Side-chain swaps in a nanobody against PqqD

The target is PqqD from Calotrichaceae, a small protein involved in making the cofactor pyrroloquinoline quinone. The site consists mostly of beta strands and their adjoining loops, with a small contribution from a helix, and it mixes hydrophobic and charged side chains. The binder is a nanobody of 123 residues, whose framework carries the loops CDR1, CDR2 and CDR3.

Target sequence: MFNSMINHNCPRLVKGARLFWDDVRQQKFLLFPEGALVLNNTSWDILQLCDGRHTVTDIVGILSAEYSHPNIEPDVLKLLNKITERGFLYYDPSSI

Starting binder sequence: QVQLVESGGGLAKPGGSLRLSCVATGTIFDVIATGWYRQAPGKDRELVAEIISSGRTDYADSVKGRFTISRDDAKNAVYLQMSDLKSEDTAVYYCNILRYPNPDDETEGKMYWGQGTRVTVSS

The two are predicted to dock like this:
Amino acid sequence: MFNSMINHNCPRLVKGARLFWDDVRQQKFLLFPEGALVLNNTSWDILQLCDGRHTVTDIVGILSAEYSHPNIEPDVLKLLNKITERGFLYYDPSSI
Amino acid sequence: QVQLVESGGGLAKPGGSLRLSCVATGTIFDVIATGWYRQAPGKDRELVAEIISSGRTDYADSVKGRFTISRDDAKNAVYLQMSDLKSEDTAVYYCNILRYPNPDDETEGKMYWGQGTRVTVSS
Repeated sequence: MFNSMINHNCPRLVKGARLFWDDVRQQKFLLFPEGALVLNNTSWDILQLCDGRHTVTDIVGILSAEYSHPNIEPDVLKLLNKITERGFLYYDPSSI
Repeated sequence: QVQLVESGGGLAKPGGSLRLSCVATGTIFDVIATGWYRQAPGKDRELVAEIISSGRTDYADSVKGRFTISRDDAKNAVYLQMSDLKSEDTAVYYCNILRYPNPDDETEGKMYWGQGTRVTVSS
């Protein structure tokens, strides 16, 4: 569910969730107590910026520039919503 | 079904040593990682040490230089050698195994946990 208030908040992974890279299989995961979710490269890049110090707008801008792709916002919001629904993100207010 | 059994916990004095063992029973395919977590009273469970299938290890900053993780694949076992124990190491220690997703119909790897073994460090 998209709304303008979430775009000004700073997503952060909850303490029980962490990014994990398996260099044997070249596979990216989000680990949590019950298991691990396979991540593609885009999901990995989004979640690496979920440190409580980047707004959703910041994340979109950074990745749009990195991918040279101005339409990345739907992908960012879709992933953030999915991970939020699993209970692995929470959102801090922007300090600005 | 995979079961993990920890052992080797107990009471230690500061500066002492303990060796935790974790033995997996059942059929396990394609282990990605195995490790030790701990949970002190009133605190969240935290990663202590892990070892991945390539042999790469990682440690929490609070235990680096004092704890060593190792494994014996022939015995389906993982160990945590704890040295120079401190009172803040007091916790229930859990081993875990992360299994690679079954390629047929799984999108998530599964984490298996042991029941825990208590370590108490007191002067």

All structures and binding outcomes here are computed, not measured. Residues are numbered sequentially along each chain, not by an antibody scheme. Every swap is made in the binder, on the best design so far, which we call the baseline.

Once G109D is introduced, the nanobody is predicted to become a weaker binder. In the baseline, Gly109 of CDR3 forms a backbone-to-backbone hydrogen bond with target Ala36. With aspartate, no reliable bound arrangement emerges. Closely paired backbones can leave little room for a side chain, which may be why glycine suits this spot.

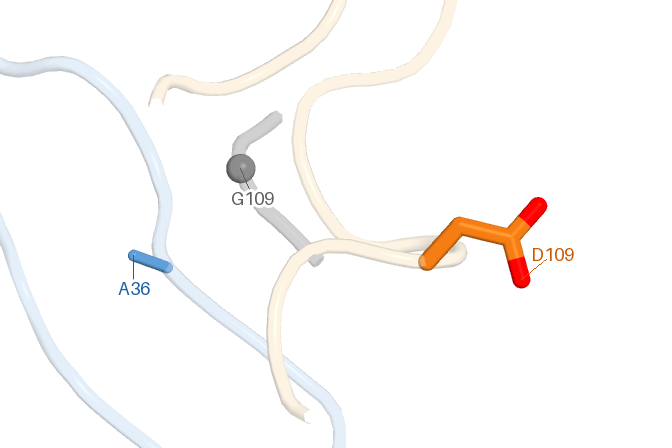
G109D laid onto the baseline pose near target Ala36, with the old residue gray, the new one orange and the target blue. The close-ups each come from a single predicted structure, whose polar contacts are dashed; a bond that most other predictions lack is treated as absent in the text.

With S54G and G109N together, the binder is expected to bind less tightly. Ser54 of CDR2 hydrogen-bonds to target Asp23 in the baseline. Glycine removes its hydroxyl, while asparagine adds bulk where CDR3 meets target Ala36. The variant cannot be placed with confidence, and either swap could be responsible.

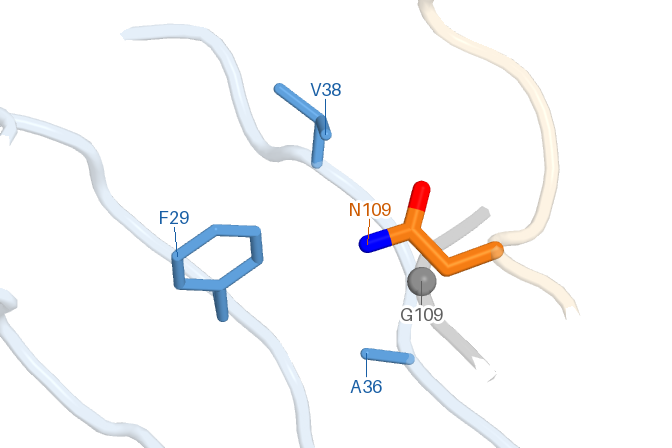
G109N with target Phe29, Ala36 and Val38.

Predicted affinity following L98R decreases relative to the baseline. Leu98 of CDR3 rests against target Ala36, a small nonpolar partner. The arginine variant has no dependable pose, but a long, charged side chain is plausibly a poor match for that surface.

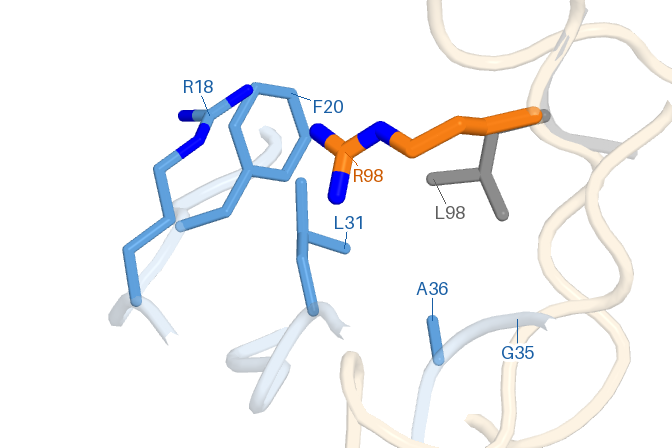
L98R laid onto the baseline pose, with target Arg18, Phe20, Leu31 and Ala36.

For I52K, the computed call is weakened binding. Ile52 of CDR2 lies against target Phe20, and with lysine the binder's position becomes uncertain. One possible reason is the cost of partly burying a charge where a neutral side chain sat. The starting design remains the baseline.

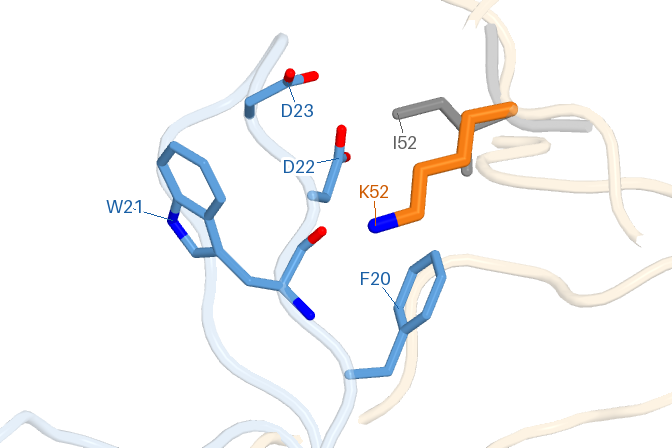
I52K laid onto the baseline pose, with target Phe20, Trp21, Asp22 and Asp23.

The next design models I32Y, which appears to impair binding. Ile32 of CDR1 nestles among target Phe20, Asp22 and Phe29. Tyrosine yields no trustworthy complex, so we can only infer that its broad, rigid ring fits poorly among these neighbors.

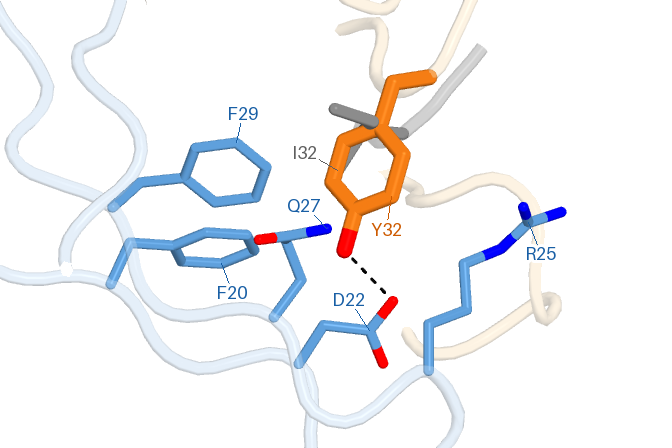
I32Y with target Phe20, Asp22, Arg25 and Phe29.

In the modeled complex, the I52T variant binds more favorably than the baseline. Threonine keeps the contact that isoleucine makes with target Phe20, while elsewhere binder Asp30 loses its salt bridge to target Arg25. These contacts do not explain the gain, though a smaller, more polar side chain may sit more comfortably near target Asp23. I52T is carried forward into the baseline.

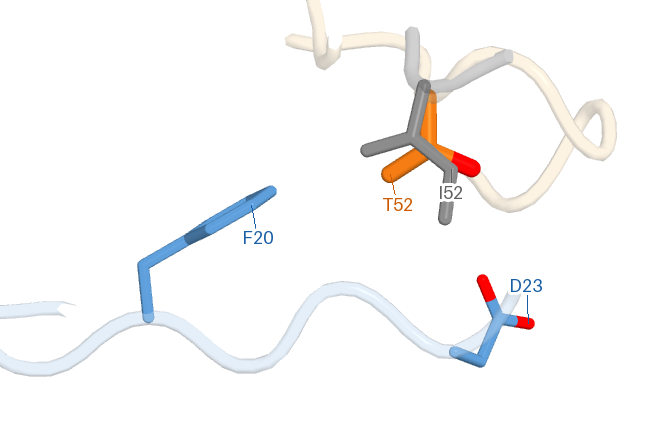
I52T with target Phe20 and Asp23.

Once I32Y is introduced into this new baseline, the predicted result is a much weaker binder. Binder Ile32 still touches target Phe20, Asp22 and Phe29 before the swap, and tyrosine again leaves the complex unresolved. Having threonine at binder position 52 does not appear to make the ring acceptable.

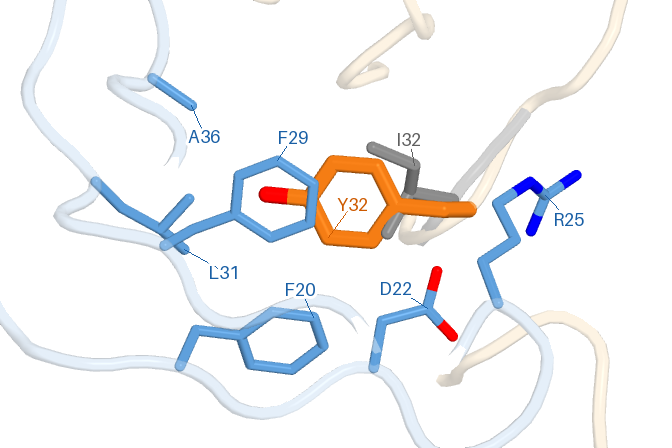
I32Y with target Phe20, Asp22, Phe29 and Leu31.

With V31E and Y100E, the binder is expected to bind far less tightly. Val31 of CDR1 only grazes target Arg25, whereas Tyr100 of CDR3 lies against target Arg25, Gln27 and Phe29. Glutamates might seem good partners for an arginine, yet no convincing pose results. Lost aromatic packing or repulsion from target Asp22 could contribute, and the two swaps cannot be separated.

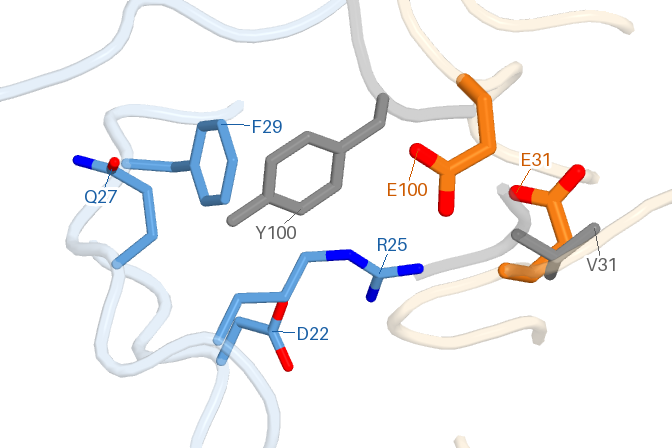
V31E and Y100E laid onto the baseline pose, with target Asp22, Arg25, Gln27 and Phe29.

Computed affinity following L98F falls sharply. In this baseline, binder Leu98 touches target Leu31 and Ala36, while the phenylalanine variant has no reliable placement. Since both arginine and a hydrophobic ring fare poorly, size and shape probably matter here, and being nonpolar is not enough.

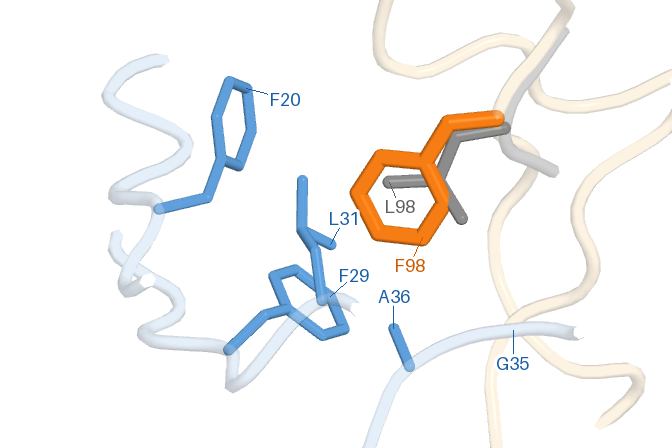
L98F with target Phe20, Phe29, Leu31 and Ala36.

For M111R, the prediction is greatly weakened binding. Met111 of CDR3 lies along target Pro33 and Glu34, and its backbone hydrogen-bonds to that of Glu34. Arginine could in principle pair with the glutamate, but no credible complex appears. The methionine's neutral surface seems to suit this target loop better than a complementary charge does.

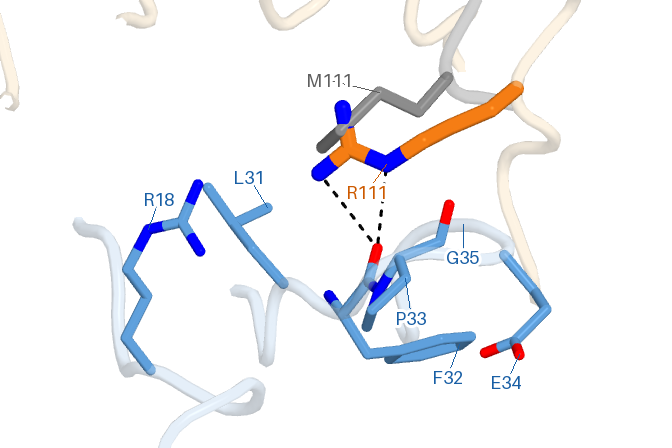
M111R with target Arg18, Pro33, Glu34 and Gly35.

Modeled next is T52I with Y100R, a pair that appears to impair binding. The restored isoleucine touches target Phe20, as threonine does. Arginine trades the tyrosine's packing against target Arg25, Gln27 and Phe29 for a hydrogen bond to Gln27. Binder Ser53 and Thr107 gain hydrogen bonds to target Arg25 and Val38, respectively, and binder Met111 takes over from Leu98 in touching target Leu31. New hydrogen bonds thus need not mean a better design. Because T52I undoes a favorable swap, we cannot assign the loss to Y100R alone.

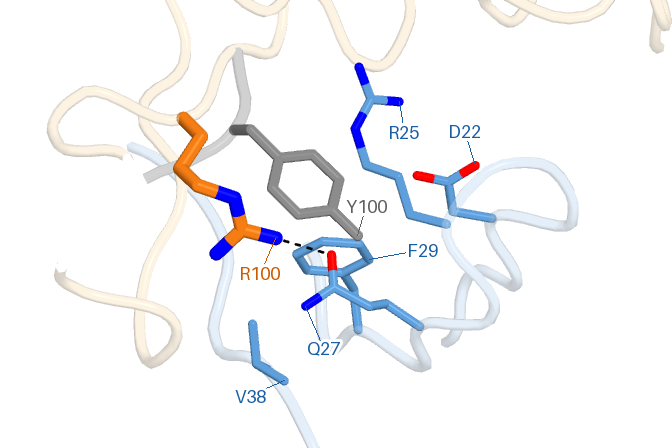
Y100R with target Asp22, Arg25, Gln27 and Phe29.

In the calculations, the G109N variant binds far less favorably than the baseline. Binder Gly109 pairs with the backbone of target Ala36, and asparagine leaves no well-defined complex. Here the swap stands alone and adds no charge, which suggests that the difficulty is side-chain bulk or the loss of glycine's backbone freedom.

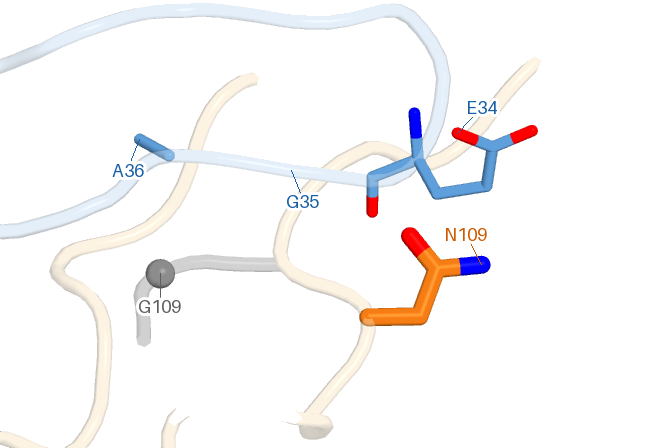
G109N laid onto the baseline pose, with target Glu34, Gly35 and Ala36.

Once E50D and G109N are introduced together, the nanobody is predicted to become a much weaker binder. Glu50 of CDR2 forms a salt bridge with target Arg18 and touches Phe20. Aspartate keeps the charge but shortens the reach. The variant's pose is uncertain, and since G109N is very costly by itself, we learn little about E50D.

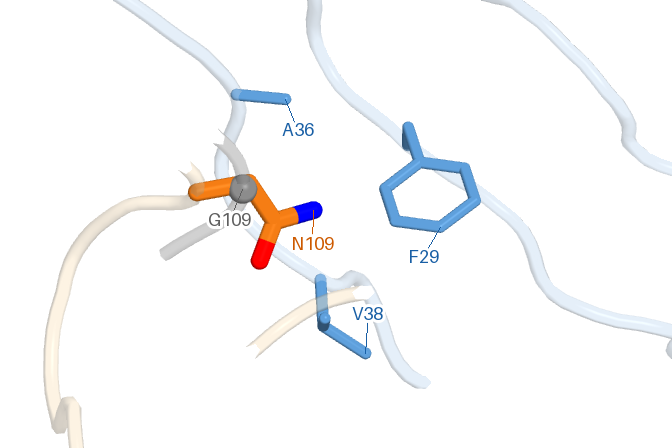
G109N with target Phe29, Ala36 and Val38.

With E50A and E108I, binding is expected to be far less tight. Both swaps remove a charged partner: binder Glu50 pairs with target Arg18, and Glu108 of CDR3 pairs with Arg86 on a target helix while leaning on target Leu37. No dependable pose remains. Losing the salt bridges is a likely cause, though each swap's share is unknown.

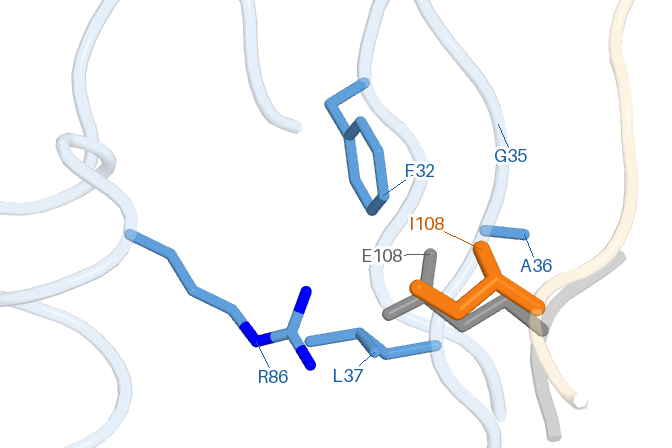
E108I with target Phe32, Leu37 and Arg86.

Predicted affinity following A33L increases relative to the baseline. Ala33 of CDR1 already touches target Phe20, and leucine keeps that contact with a larger nonpolar side chain, plausibly covering the ring more fully. Binder Leu98 also exchanges its contact with target Leu31 for one with Gly35. The baseline now carries A33L and I52T.

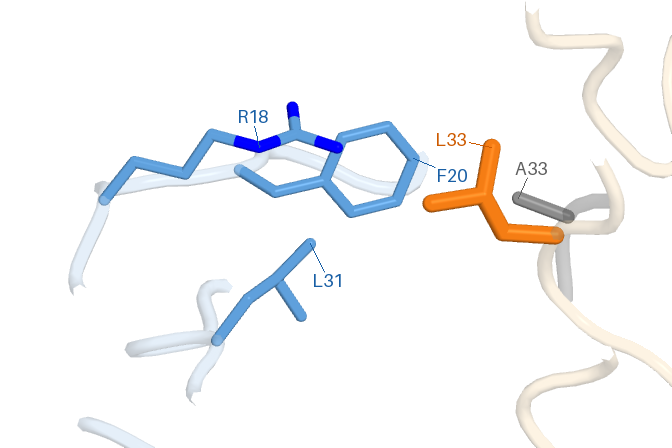
A33L with target Arg18, Phe20 and Leu31.

For T107L with M111N, the computed call is greatly weakened binding. Thr107 of CDR3 only brushes target Val38, whereas leucine rests against it and gains a backbone hydrogen bond. Binder Asn111 keeps methionine's contacts with target Glu34, but replaces the packing against Pro33 with a hydrogen bond to its backbone. Lost nonpolar contact with the proline would fit the M111R result too, although this design isolates neither swap.

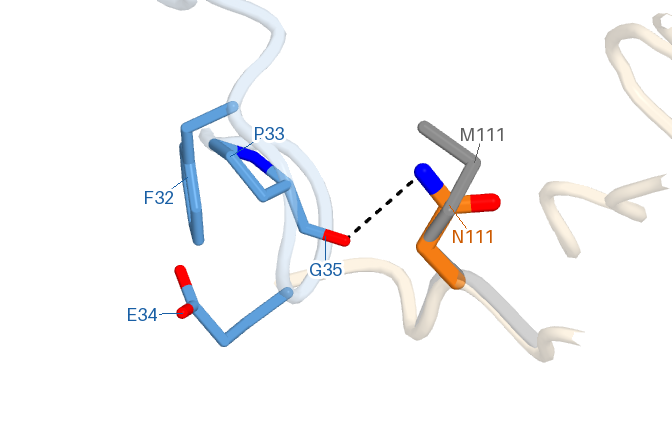
M111N with target Phe32, Pro33, Glu34 and Gly35.

Here G109D is modeled on the current baseline, and it appears to impair binding severely. The backbone hydrogen bond to target Ala36 survives, but binder Tyr100 loses contact with target Phe29. The preference for glycine therefore seems to go beyond that bond: an added side chain may disturb the packing around it.

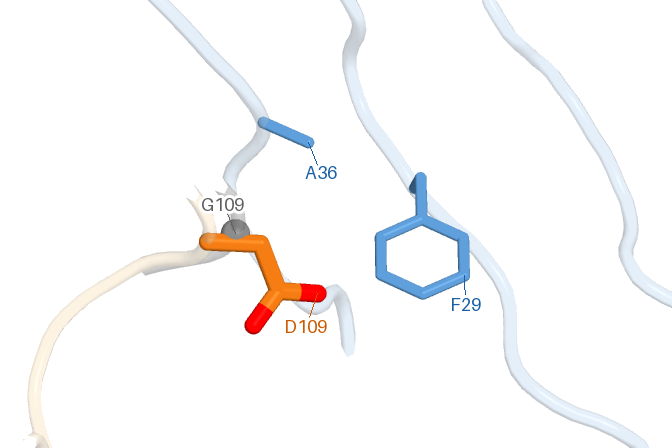
G109D with target Phe29 and Ala36.

In the modeled complex, the variant with R56H and P101I binds less favorably than the baseline. Arg56 of CDR2 and Pro101 of CDR3 make only glancing contact with target Asp23 and Val38, respectively, and neither replacement finds a lasting partner. Binder Glu108 gains contacts with target Ala36 and Val38, but binder Tyr100 loses its packing against target Arg25 and Phe29 and its hydrogen bond to Gln27. One or both swaps may act indirectly, by unsettling the tyrosine.

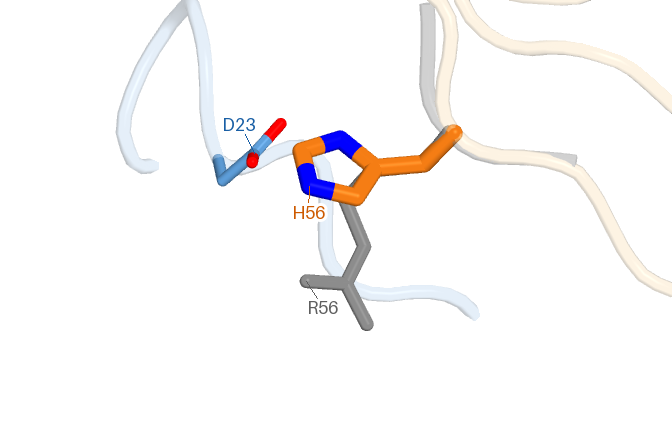
R56H with target Asp23.

Once I32K and T52M are introduced, the nanobody is predicted to become a tighter binder. Binder Lys32 gives up isoleucine's contacts with target Phe20, Asp22 and Phe29 and lies against target Arg25, despite their like charges. Binder Met52 keeps threonine's contact with target Phe20 and also reaches Asp22. Around them, binder Glu50 gains contact with target Phe20, binder Ser53 hydrogen-bonds to target Arg25, and binder Tyr100 moves its hydrogen bond from target Gln27 to Asp22. Binder Ser54 loses its bond to target Asp23, and binder Leu98 its contact with target Gly35. The flexible side chains may allow a rearrangement that outweighs the charge repulsion, but neither swap can take the credit alone. Both are carried forward.

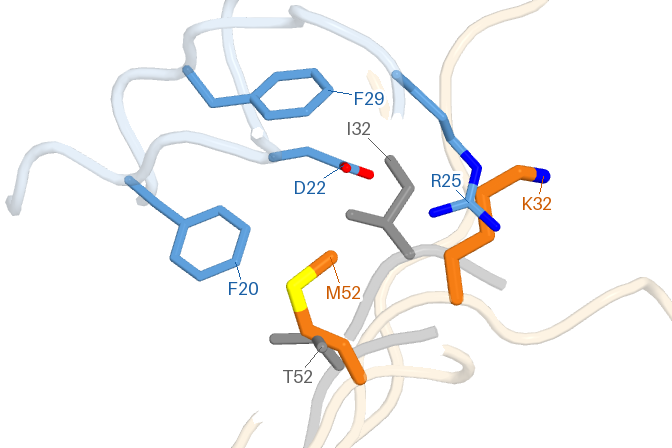
I32K and T52M with target Phe20, Asp22, Arg25 and Phe29.

This design is the best of the series. It differs from the start by I32K, A33L and I52M, has a confidently modeled interface, and is predicted to bind far better than the starting nanobody.

Final binder sequence: QVQLVESGGGLAKPGGSLRLSCVATGTIFDVKLTGWYRQAPGKDRELVAEIMSSGRTDYADSVKGRFTISRDDAKNAVYLQMSDLKSEDTAVYYCNILRYPNPDDETEGKMYWGQGTRVTVSS

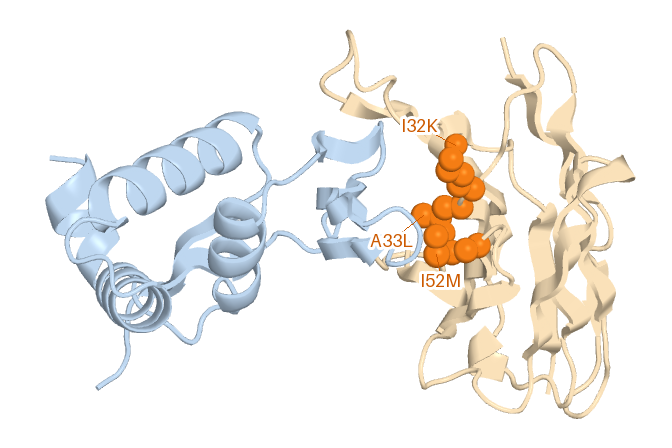
The final complex, with the target pale blue, the binder pale orange and the side chains that differ from the start as orange spheres.

What, then, does this target want? Around target Phe20, the predictions favor uncharged side chains at binder positions 33 and 52. Leucine is preferred to alanine at 33. At 52, threonine is preferred to isoleucine, lysine is disfavored, and methionine does well in combination with Lys32. Tyrosine at binder position 32 is best avoided. The favored design also meets target charges with their opposites, pairing binder Glu50, Glu108 and Arg56 with target Arg18, Arg86 and Asp23, respectively, although none of these is tested by a single swap.

Along CDR3, the predictions favor keeping the existing fit: leucine at 98 against target Ala36, tyrosine at 100 against target Phe29, glycine at 109 for the backbone pairing with target Ala36, and methionine at 111 along target Pro33 and Glu34. The case for the tyrosine is indirect, while the others have support from single swaps. These argue against arginine or phenylalanine at 98, against arginine at 111, and most consistently against aspartate or asparagine in place of Gly109.